Mutating a nanobody against a cation transporter

The site on this Pseudomonadota cation transporter, possibly a single domain of the protein, posed a problem of mixed chemistry. Acidic side chains, a basic one, small polar groups and hydrophobic residues shared one small surface. A binder had to cover the greasy parts without leaving charges or backbone groups buried and unpaired.

Target sequence: MIAGIDTTRFRVEGMDCASCATKVDTAVRRIEGVEEVSVSVVSGTMTVMHATGTDLGAVAGKVSKLGY

Starting nanobody (VHH): QVQLVESGGGSVQAGGSLRLSCAASGKIDSIKFMGWFRQAPGKEREGVAALSLRRGNPYYADSVKGRFTVSLDNAKNTVYLQMNSLKPEDTALYYCAALSIFDDGSSGLKPYYYWGQGTQVTVSA

Computed backbone of the complex, before any changes:
């Protein structure tokens, strides 16, 4: 694993279309410390590569505010 | 599809400095991070320093913060590791690494590492 970078997987319920996934991807990429994002509609998950110490609550909160 | 060539290793006394270089070639468009790992005999390979190629953010292991600096020459696709205030504990085989990340749309982010052959750094007390 790259020094100072972690990978965290989130379950994202209610995400059922490509535009939903794009909205989540775009919003999460803007959060401080987030380096890469992958969103899968099929599996209902989001994988985030981020700096160690990134506020994962902020990540989860952003997704919740979008309605997921 | 990505070749990494390290140089700059050698022997130095404690307190000394060395600068490692890693030139990348091939299909480098997919590379998201470049950096350095090291492995001492009998120990697991550990991340030392890395640079996010898209954002330019450097990352360091706690054991090397303040002593090592990672940087990039974009024109040459070359990553450097400046190692100052070297300690005997820094003795290891240092590997250049490049991380490519694929999004397969179903399993999430799929990392793939490219490795150099390693360059030995030896720090004498």
């Amino acid at each position: 694993m790259i020094a100072g970078i972690d990978t965290t997987r989130f379950r994202v319920e209610g995400m059922d279309c490509a535009s939903c996934a794009t909205k989540v991807d775009t919003a999460v990429r803007r959060i401080e410390g987030v380096e890469e994002v992958s969103v899968s509609v099929v599996s209902g998950t989001m994988t985030v590569m981020h700096a160690t110490g990134t506020d994962l609550g902020a990540v989860a909160g952003k997704v919740s505010k979008l309605g997921y | 599809q990505v070749q990494l060539v390290e140089s700059g290793g050698g022997s130095v006394q404690a307190g000394g400095s060395l600068r490692l270089s890693c030139a990348a070639s091939g299909k480098i468009d997919s590379i998201k991070f470049m950096g350095w790992f090291r492995q001492a005999p009998g120990k697991e390979r550990e991340g030392v320093a890395a640079l996010s190629l898209r954002r330019g953010n450097p990352y360091y292991a706690d054991s090397v913060k303040g002593r090592f600096t990672v940087s990039l020459d974009n024109a040459k696709n070359t990553v450097y590791l400046q190692m100052n205030s070297l300690k005997p504990e820094d003795t290891a085989l240092y590997y250049c690494a490049a991380l490519s990340i694929f999004d397969d749309g179903s399993s999430g982010l799929k990392p793939y590492y490219y490795w150099g052959q390693g360059t030995q750094v030896t720090v004498s007390a």

All structures, and every gain or loss in binding, were computational predictions that no experiment checked. Residues are numbered sequentially along each chain, not by an antibody scheme. Each round mutated the best nanobody so far, called the baseline.

1. Phe33Arg + Ser107Thr changed CDR1 and CDR3. Phe33 had rested against target Ile2, Ile5, Glu35 and Met49, and the Ser107 backbone had hydrogen-bonded to target Arg9. The variant underperformed the starting design in silico and was dropped. It gave no reliable pose. A charge may have been poorly suited to the largely hydrophobic patch, but the two mutations were not separated.

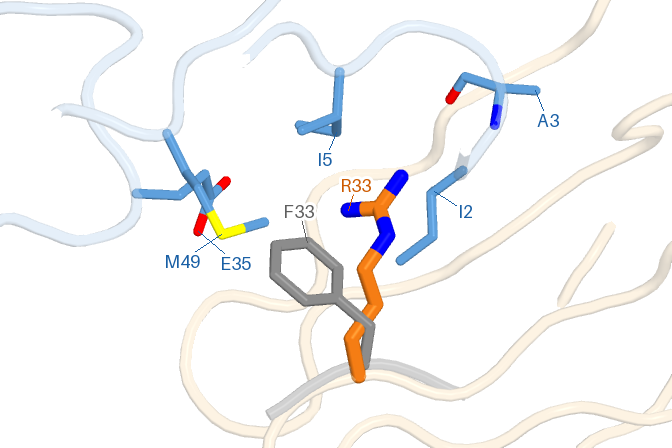
Phe33Arg laid onto the earlier design's pose, with the old side chain gray, the new one orange, and target Ile2, Ile5, Glu35 and Met49 blue. The close-ups each come from a single predicted structure, whose polar contacts are dashed; a bond that most other predictions lack is treated as absent in the text.

2. Arg54His + Ser106Arg + Pro111Lys came next. In CDR2, Arg54 had formed a salt bridge with target Glu36 while lying near the like charge of target Arg29. In CDR3, Ser106 had grazed target Ser43, and Pro111 had no steady partner. The trio outperformed the baseline in silico and replaced it. His54 made no lasting contact, Arg106 brushed target Ser40 and Ser43, and Lys111 hydrogen-bonded to target Thr7 and lay against Met49. Relief of repulsion and the new lysine contacts were both plausible contributors.

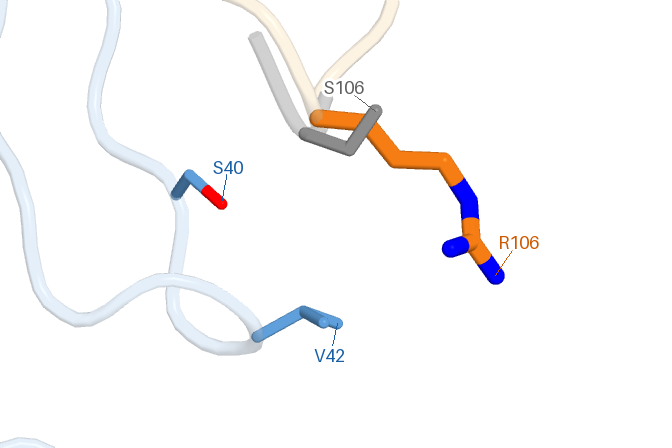
Ser106Arg beside target Ser40 and Val42.

3. Gly105Tyr + Leu109Asn both fell in CDR3. The Gly105 backbone had hydrogen-bonded to target Ser40, and Leu109 had covered target Glu36, Ser38, Thr47 and Met49. In silico the pair outperformed the baseline, and both were carried forward. Tyr105 lay against target helix residues Ala21 and Asp25 and paired its backbone with that of target Val41. Asn109 hydrogen-bonded to the target Val37 backbone and, through its own backbone, to Ser38. Nearby contacts rearranged, with binder Asp103 releasing target Ser38. A polar amide probably suited this strand better than leucine.

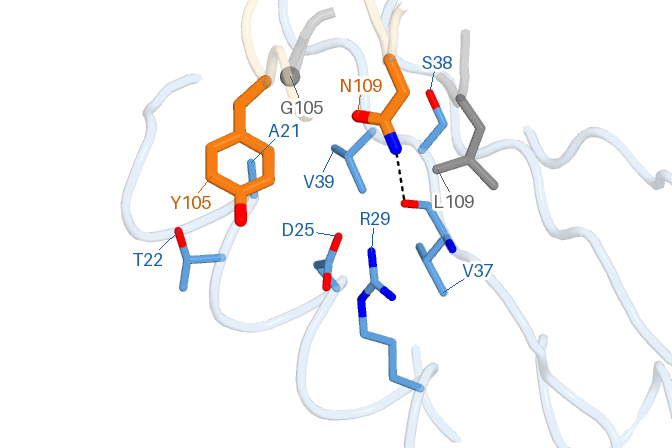
Gly105Tyr + Leu109Asn, with the old binder laid onto the new pose, near target Ala21, Asp25, Val37 and Ser38.

4. Phe33Tyr + Asn109Tyr altered the ring touching target Ile2, Ile5, Glu35, Glu36 and Met49, along with the residue bonded to target Val37 and Ser38. This variant underperformed by a wide computed margin and was discarded. No dependable pose emerged. Burying a hydroxyl at 33 or trading the amide for a bulky ring at 109 could each have been responsible.

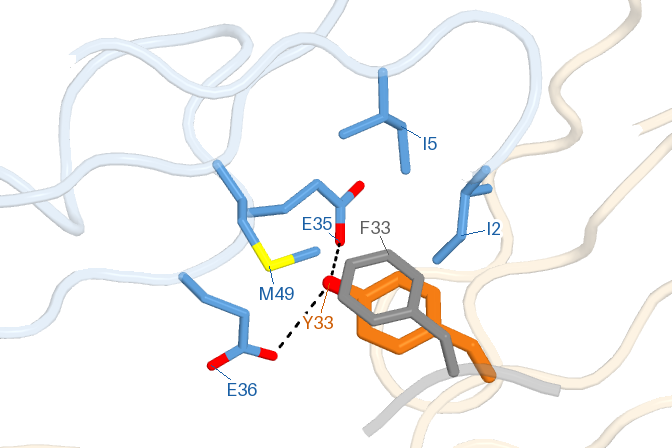
Phe33Tyr among target Ile2, Ile5, Glu35, Glu36 and Met49.

5. Gly108Arg added a long side chain where CDR3 had skimmed target Ser38, Val39 and Ser40. It underperformed in silico, so glycine stayed. Arg108 found no stable partner. Although binder Asn109 gained a hydrogen bond to target Ser38, Asp103 lost a salt bridge to target Arg29, Tyr105 left target Asp25, and Arg106 lost its backbone bond to target Ser40. The loop may have needed glycine's small size or flexibility to seat its neighbours.

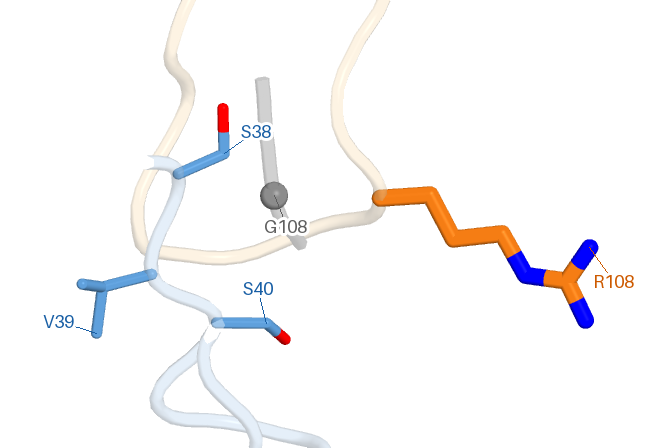
Gly108Arg alongside target Ser38, Val39 and Ser40.

6. Arg55Lys kept the positive charge of a CDR2 residue that had hydrogen-bonded to the backbone of target Arg29 and Val34 and had lain against Glu35 in a salt bridge. The lysine variant outperformed in silico and became the baseline. Lys55 retained the bonds to the target backbone but gave up the Glu35 contacts. A compact ammonium group may have fitted the carbonyls better, though the contacts alone did not explain the gain.

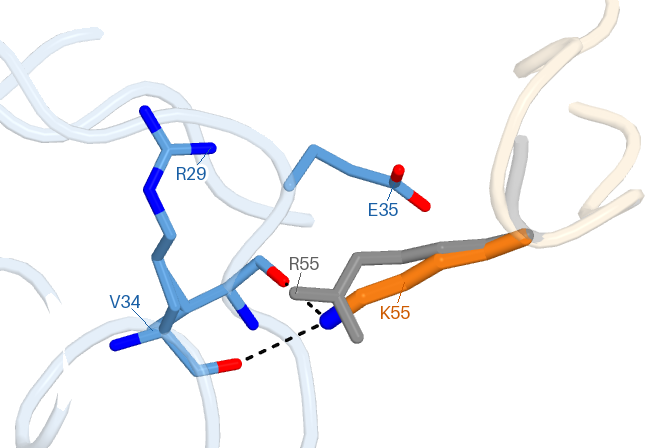
Arg55Lys with target Arg29, Val34 and Glu35.

7. Lys32Arg exchanged a CDR1 residue that had leaned on target Glu36. The computed result was level with the baseline, which was retained. Arg32 formed a salt bridge with Glu36 but also approached target Arg29, so attraction and repulsion may have cancelled.

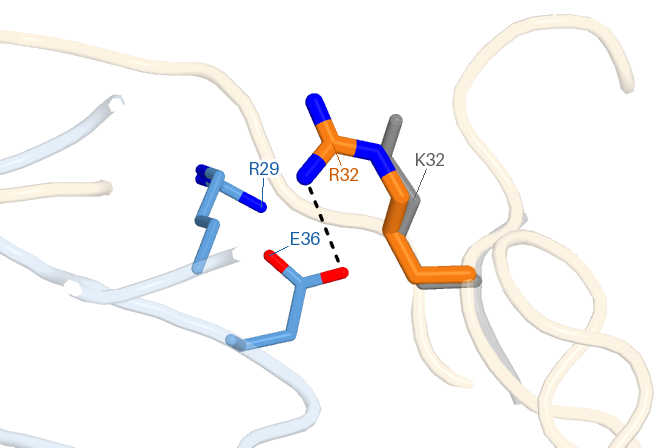
Lys32Arg near target Arg29 and Glu36.

8. Ile28Thr + Ser107Glu involved a CDR1 residue with no persistent target contact and a CDR3 residue that had only grazed target Ser40. The pair roughly matched the baseline in silico and was not adopted. Thr28 remained unengaged, Glu107 brushed target Ser40 and Val42, and binder Arg106 settled against Val42. Both mutated side chains appeared peripheral.

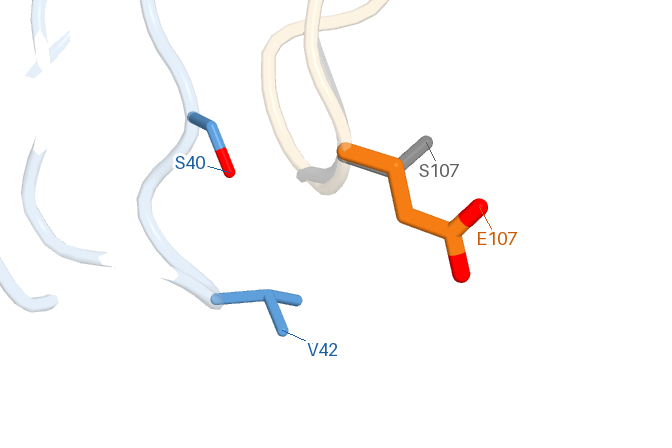
Ser107Glu next to target Ser40 and Val42.

9. Arg106Ser + Asn109Leu + Lys111Leu reworked CDR3. The Arg106 backbone had bonded to target Ser40, Val41 and Val42, Asn109 had held target Val37 and Ser38, and Lys111 by now only skimmed target Met49. The combination underperformed heavily in silico and was set aside. Ser106 lost steady contact, Leu109 rested on target Glu36, Ser38 and Thr47 without hydrogen bonds, and Leu111 stayed marginal. Losing the polar network along the target strand and adjoining loop was the likely cost.

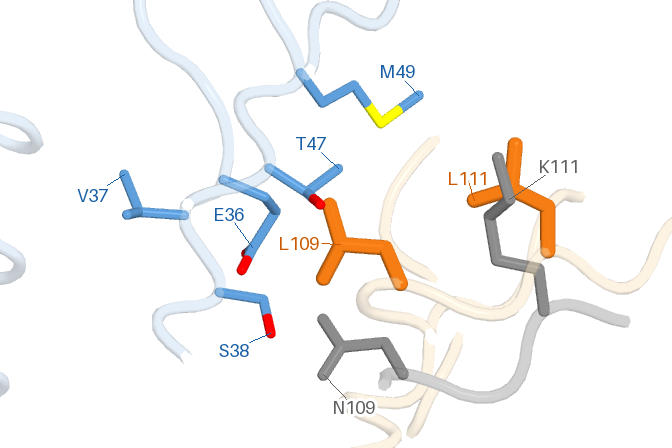
Asn109Leu + Lys111Leu, with the old binder laid onto the new pose, by target Glu36, Val37, Ser38, Thr47 and Met49.

10. Phe33Met put a flexible hydrophobic chain in place of the ring contacting target Ile2, Glu35, Glu36 and Met49. In silico it underperformed by a large margin, and phenylalanine was kept. Met33 reached only target Ile5 and Met49. Hydrophobicity alone seemed insufficient, probably because a broad, rigid ring could span more of the patch.

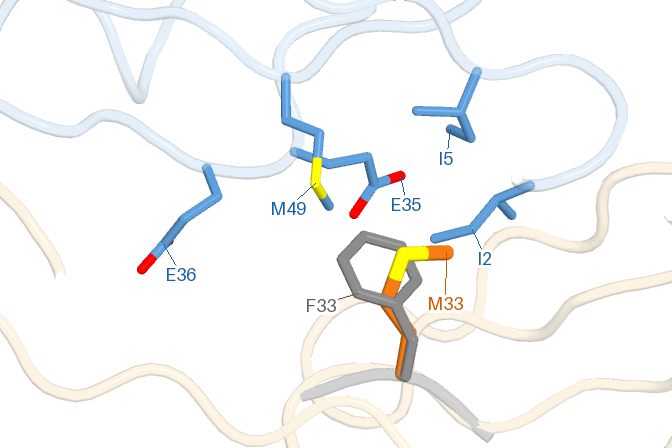
Phe33Met amid target Ile2, Ile5, Glu35, Glu36 and Met49.

11. Ser107Glu was tried alone, at the CDR3 position lightly touching target Ser40. It made no appreciable computed difference, and serine remained. As in round 8, Glu107 skimmed target Ser40 and Val42 while binder Arg106 gained contact with Val42. The carboxylate apparently found nothing to pair with or repel.

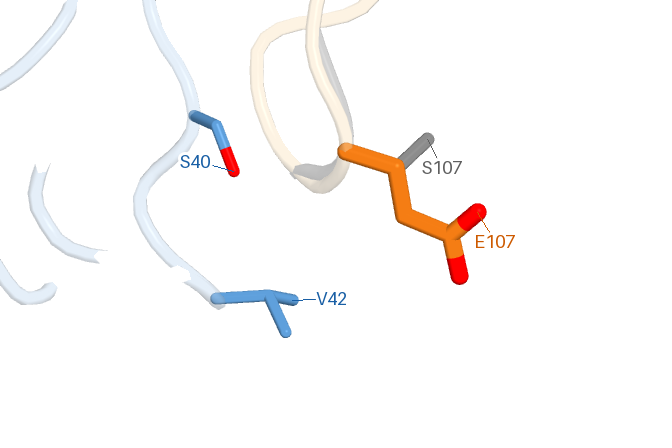
Ser107Glu with target Ser40 and Val42.

12. Lys32Arg + His54Gly + Lys111Leu spanned all three CDRs. Lys32 had contacted target Glu36, His54 had no regular partner, and Lys111 had grazed target Met49. The variant underperformed in silico and was not kept. Arg32 made a salt bridge to Glu36, while Gly54 and Leu111 were unengaged. Binder Asp103 lost its bridge to target Arg29, and Tyr105 exchanged target Asp25 for Ala18 and Val41. Since Lys32Arg alone had been neutral, the other mutations or the combination probably unsettled CDR3.

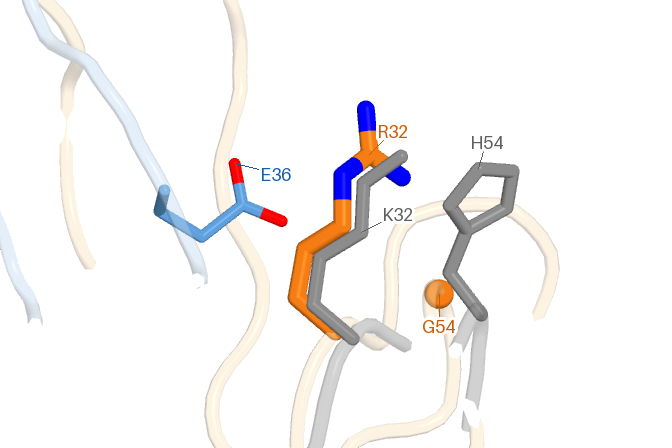
Lys32Arg + His54Gly with target Glu36.

13. Leu99Thr + Ser107Leu changed two lightly engaged CDR3 residues, the first near target Ile2 and Met49 and the second near target Ser40. The pair underperformed severely in silico, leaving the baseline in place. No trustworthy pose was obtained. Leu99 may have supported the loop in a way that a smaller, polar threonine could not, although a penalty from Leu107 remained possible.

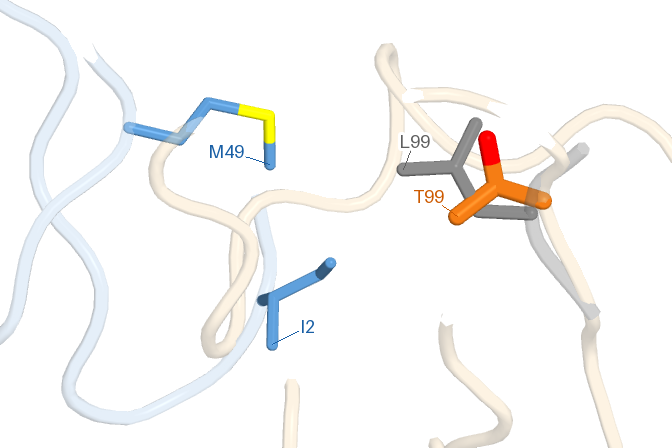
Leu99Thr laid onto the earlier design's pose, near target Ile2 and Met49.

14. Lys32Arg + Ser107Glu combined mutations at the residues that had leaned on target Glu36 and brushed target Ser40, respectively. Together they ran about even with the baseline in silico, and neither was retained. Arg32 again paired with Glu36 close to target Arg29, and Glu107 stayed at the rim. The two neutral mutations showed no sign of cooperating.

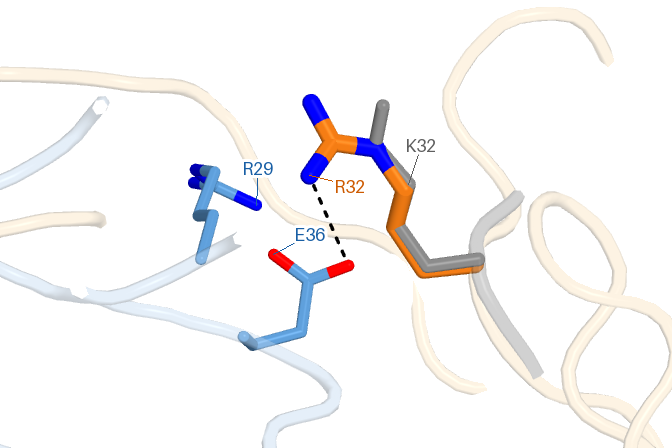
Lys32Arg beside target Arg29 and Glu36.

15. Asn109Leu by itself restored the starting residue where asparagine had hydrogen-bonded to target Val37 and Ser38. The reversion greatly underperformed in silico and was rejected. Leu109 lay against target Ser38, Thr47 and Met49 with neither bond, and binder Asp103 switched from target Arg29 to Ser38. This isolated the importance of Asn109 in the baseline and suggested that its hydrogen bonds positioned the loop in a way hydrophobic contact could not.

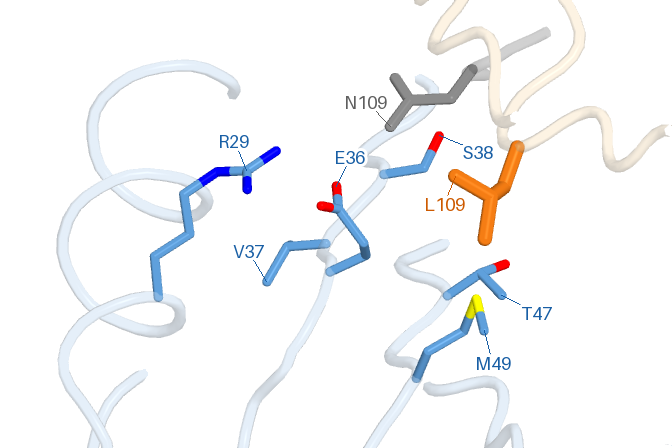
Asn109Leu with target Arg29, Val37, Ser38, Thr47 and Met49.

16. Leu99Phe enlarged the CDR3 side chain that had just reached target Ile2 and Met49. Computed performance fell far below the baseline, so leucine stayed. Phe99 pressed against both residues, but the pose shifted. Binder Lys32 gained a salt bridge to target Glu36, while Lys55 and Asp103 lost their bonds to target Arg29. The extra bulk probably levered the nanobody out of its better alignment.

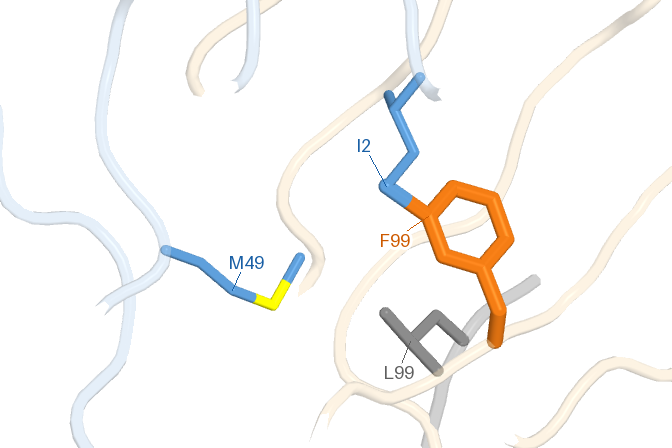
Leu99Phe against target Ile2 and Met49.

17. Asp103Glu lengthened the CDR3 acid that had bridged to target Arg29 while sitting near the like charges of target Asp25 and Glu36. The variant was on a par with the baseline in silico and was not carried forward. Glu103 kept the bridge and cleared Glu36 but remained near Asp25. Either side-chain length seemed able to deliver the charge.

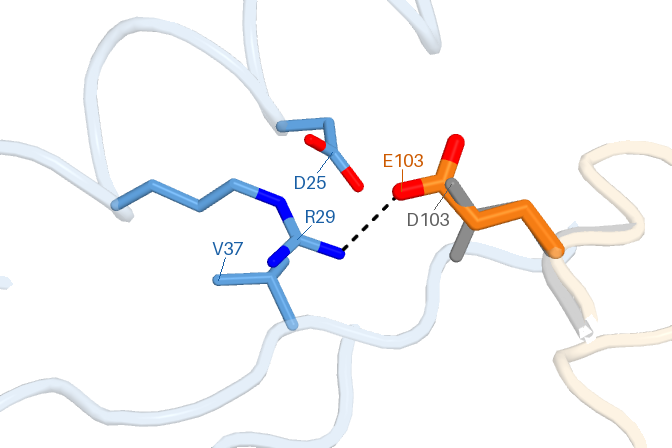
Asp103Glu near target Asp25, Arg29 and Val37.

The best design was the baseline set in round 6, carrying Arg54His + Arg55Lys + Gly105Tyr + Ser106Arg + Leu109Asn + Pro111Lys. It far outperformed the start in silico, and its interface was predicted with moderate confidence.

Final sequence: QVQLVESGGGSVQAGGSLRLSCAASGKIDSIKFMGWFRQAPGKEREGVAALSLHKGNPYYADSVKGRFTVSLDNAKNTVYLQMNSLKPEDTALYYCAALSIFDDYRSGNKKYYYWGQGTQVTVSA

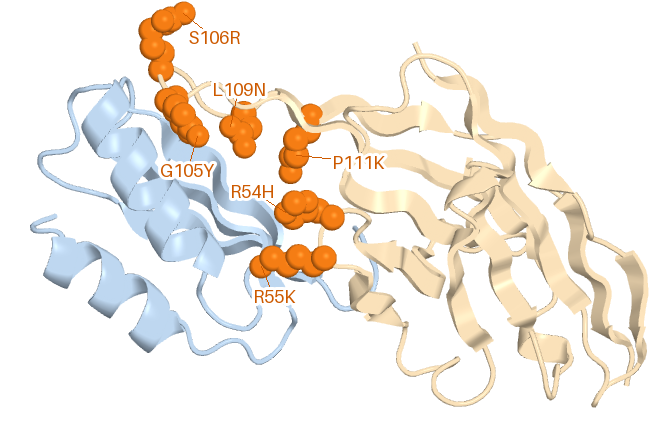
The whole final complex, with the target pale blue, the binder pale orange and the side chains that differ from the start as orange spheres.

The predictions favored a binder that combined aromatic cover with hydrogen bonds to the target backbone. The clearest preferences were phenylalanine at 33, over target Ile2 and Met49, and asparagine at 109, along target Val37 and Ser38. Lysine was preferred to arginine at 55, facing the backbone of target Arg29 and Val34. Binder Tyr105 and Arg106 extended the backbone pairing to target Val41 and Val42, though neither was tested alone. Binder Ser52, Asn57 and Tyr59, never varied, supplied hydrogen bonds to target Glu35. Either acid served at 103, and loss of its bridge to target Arg29 accompanied several setbacks.

The predictions also favored keeping glycine at 108 and leucine at 99, while tolerating arginine at 32 and glutamate at 107. They argued against methionine at 33, a hydrophobic replacement for Asn109, and added bulk at 99 or 108, where sparse target contact did not mean there was room to spare.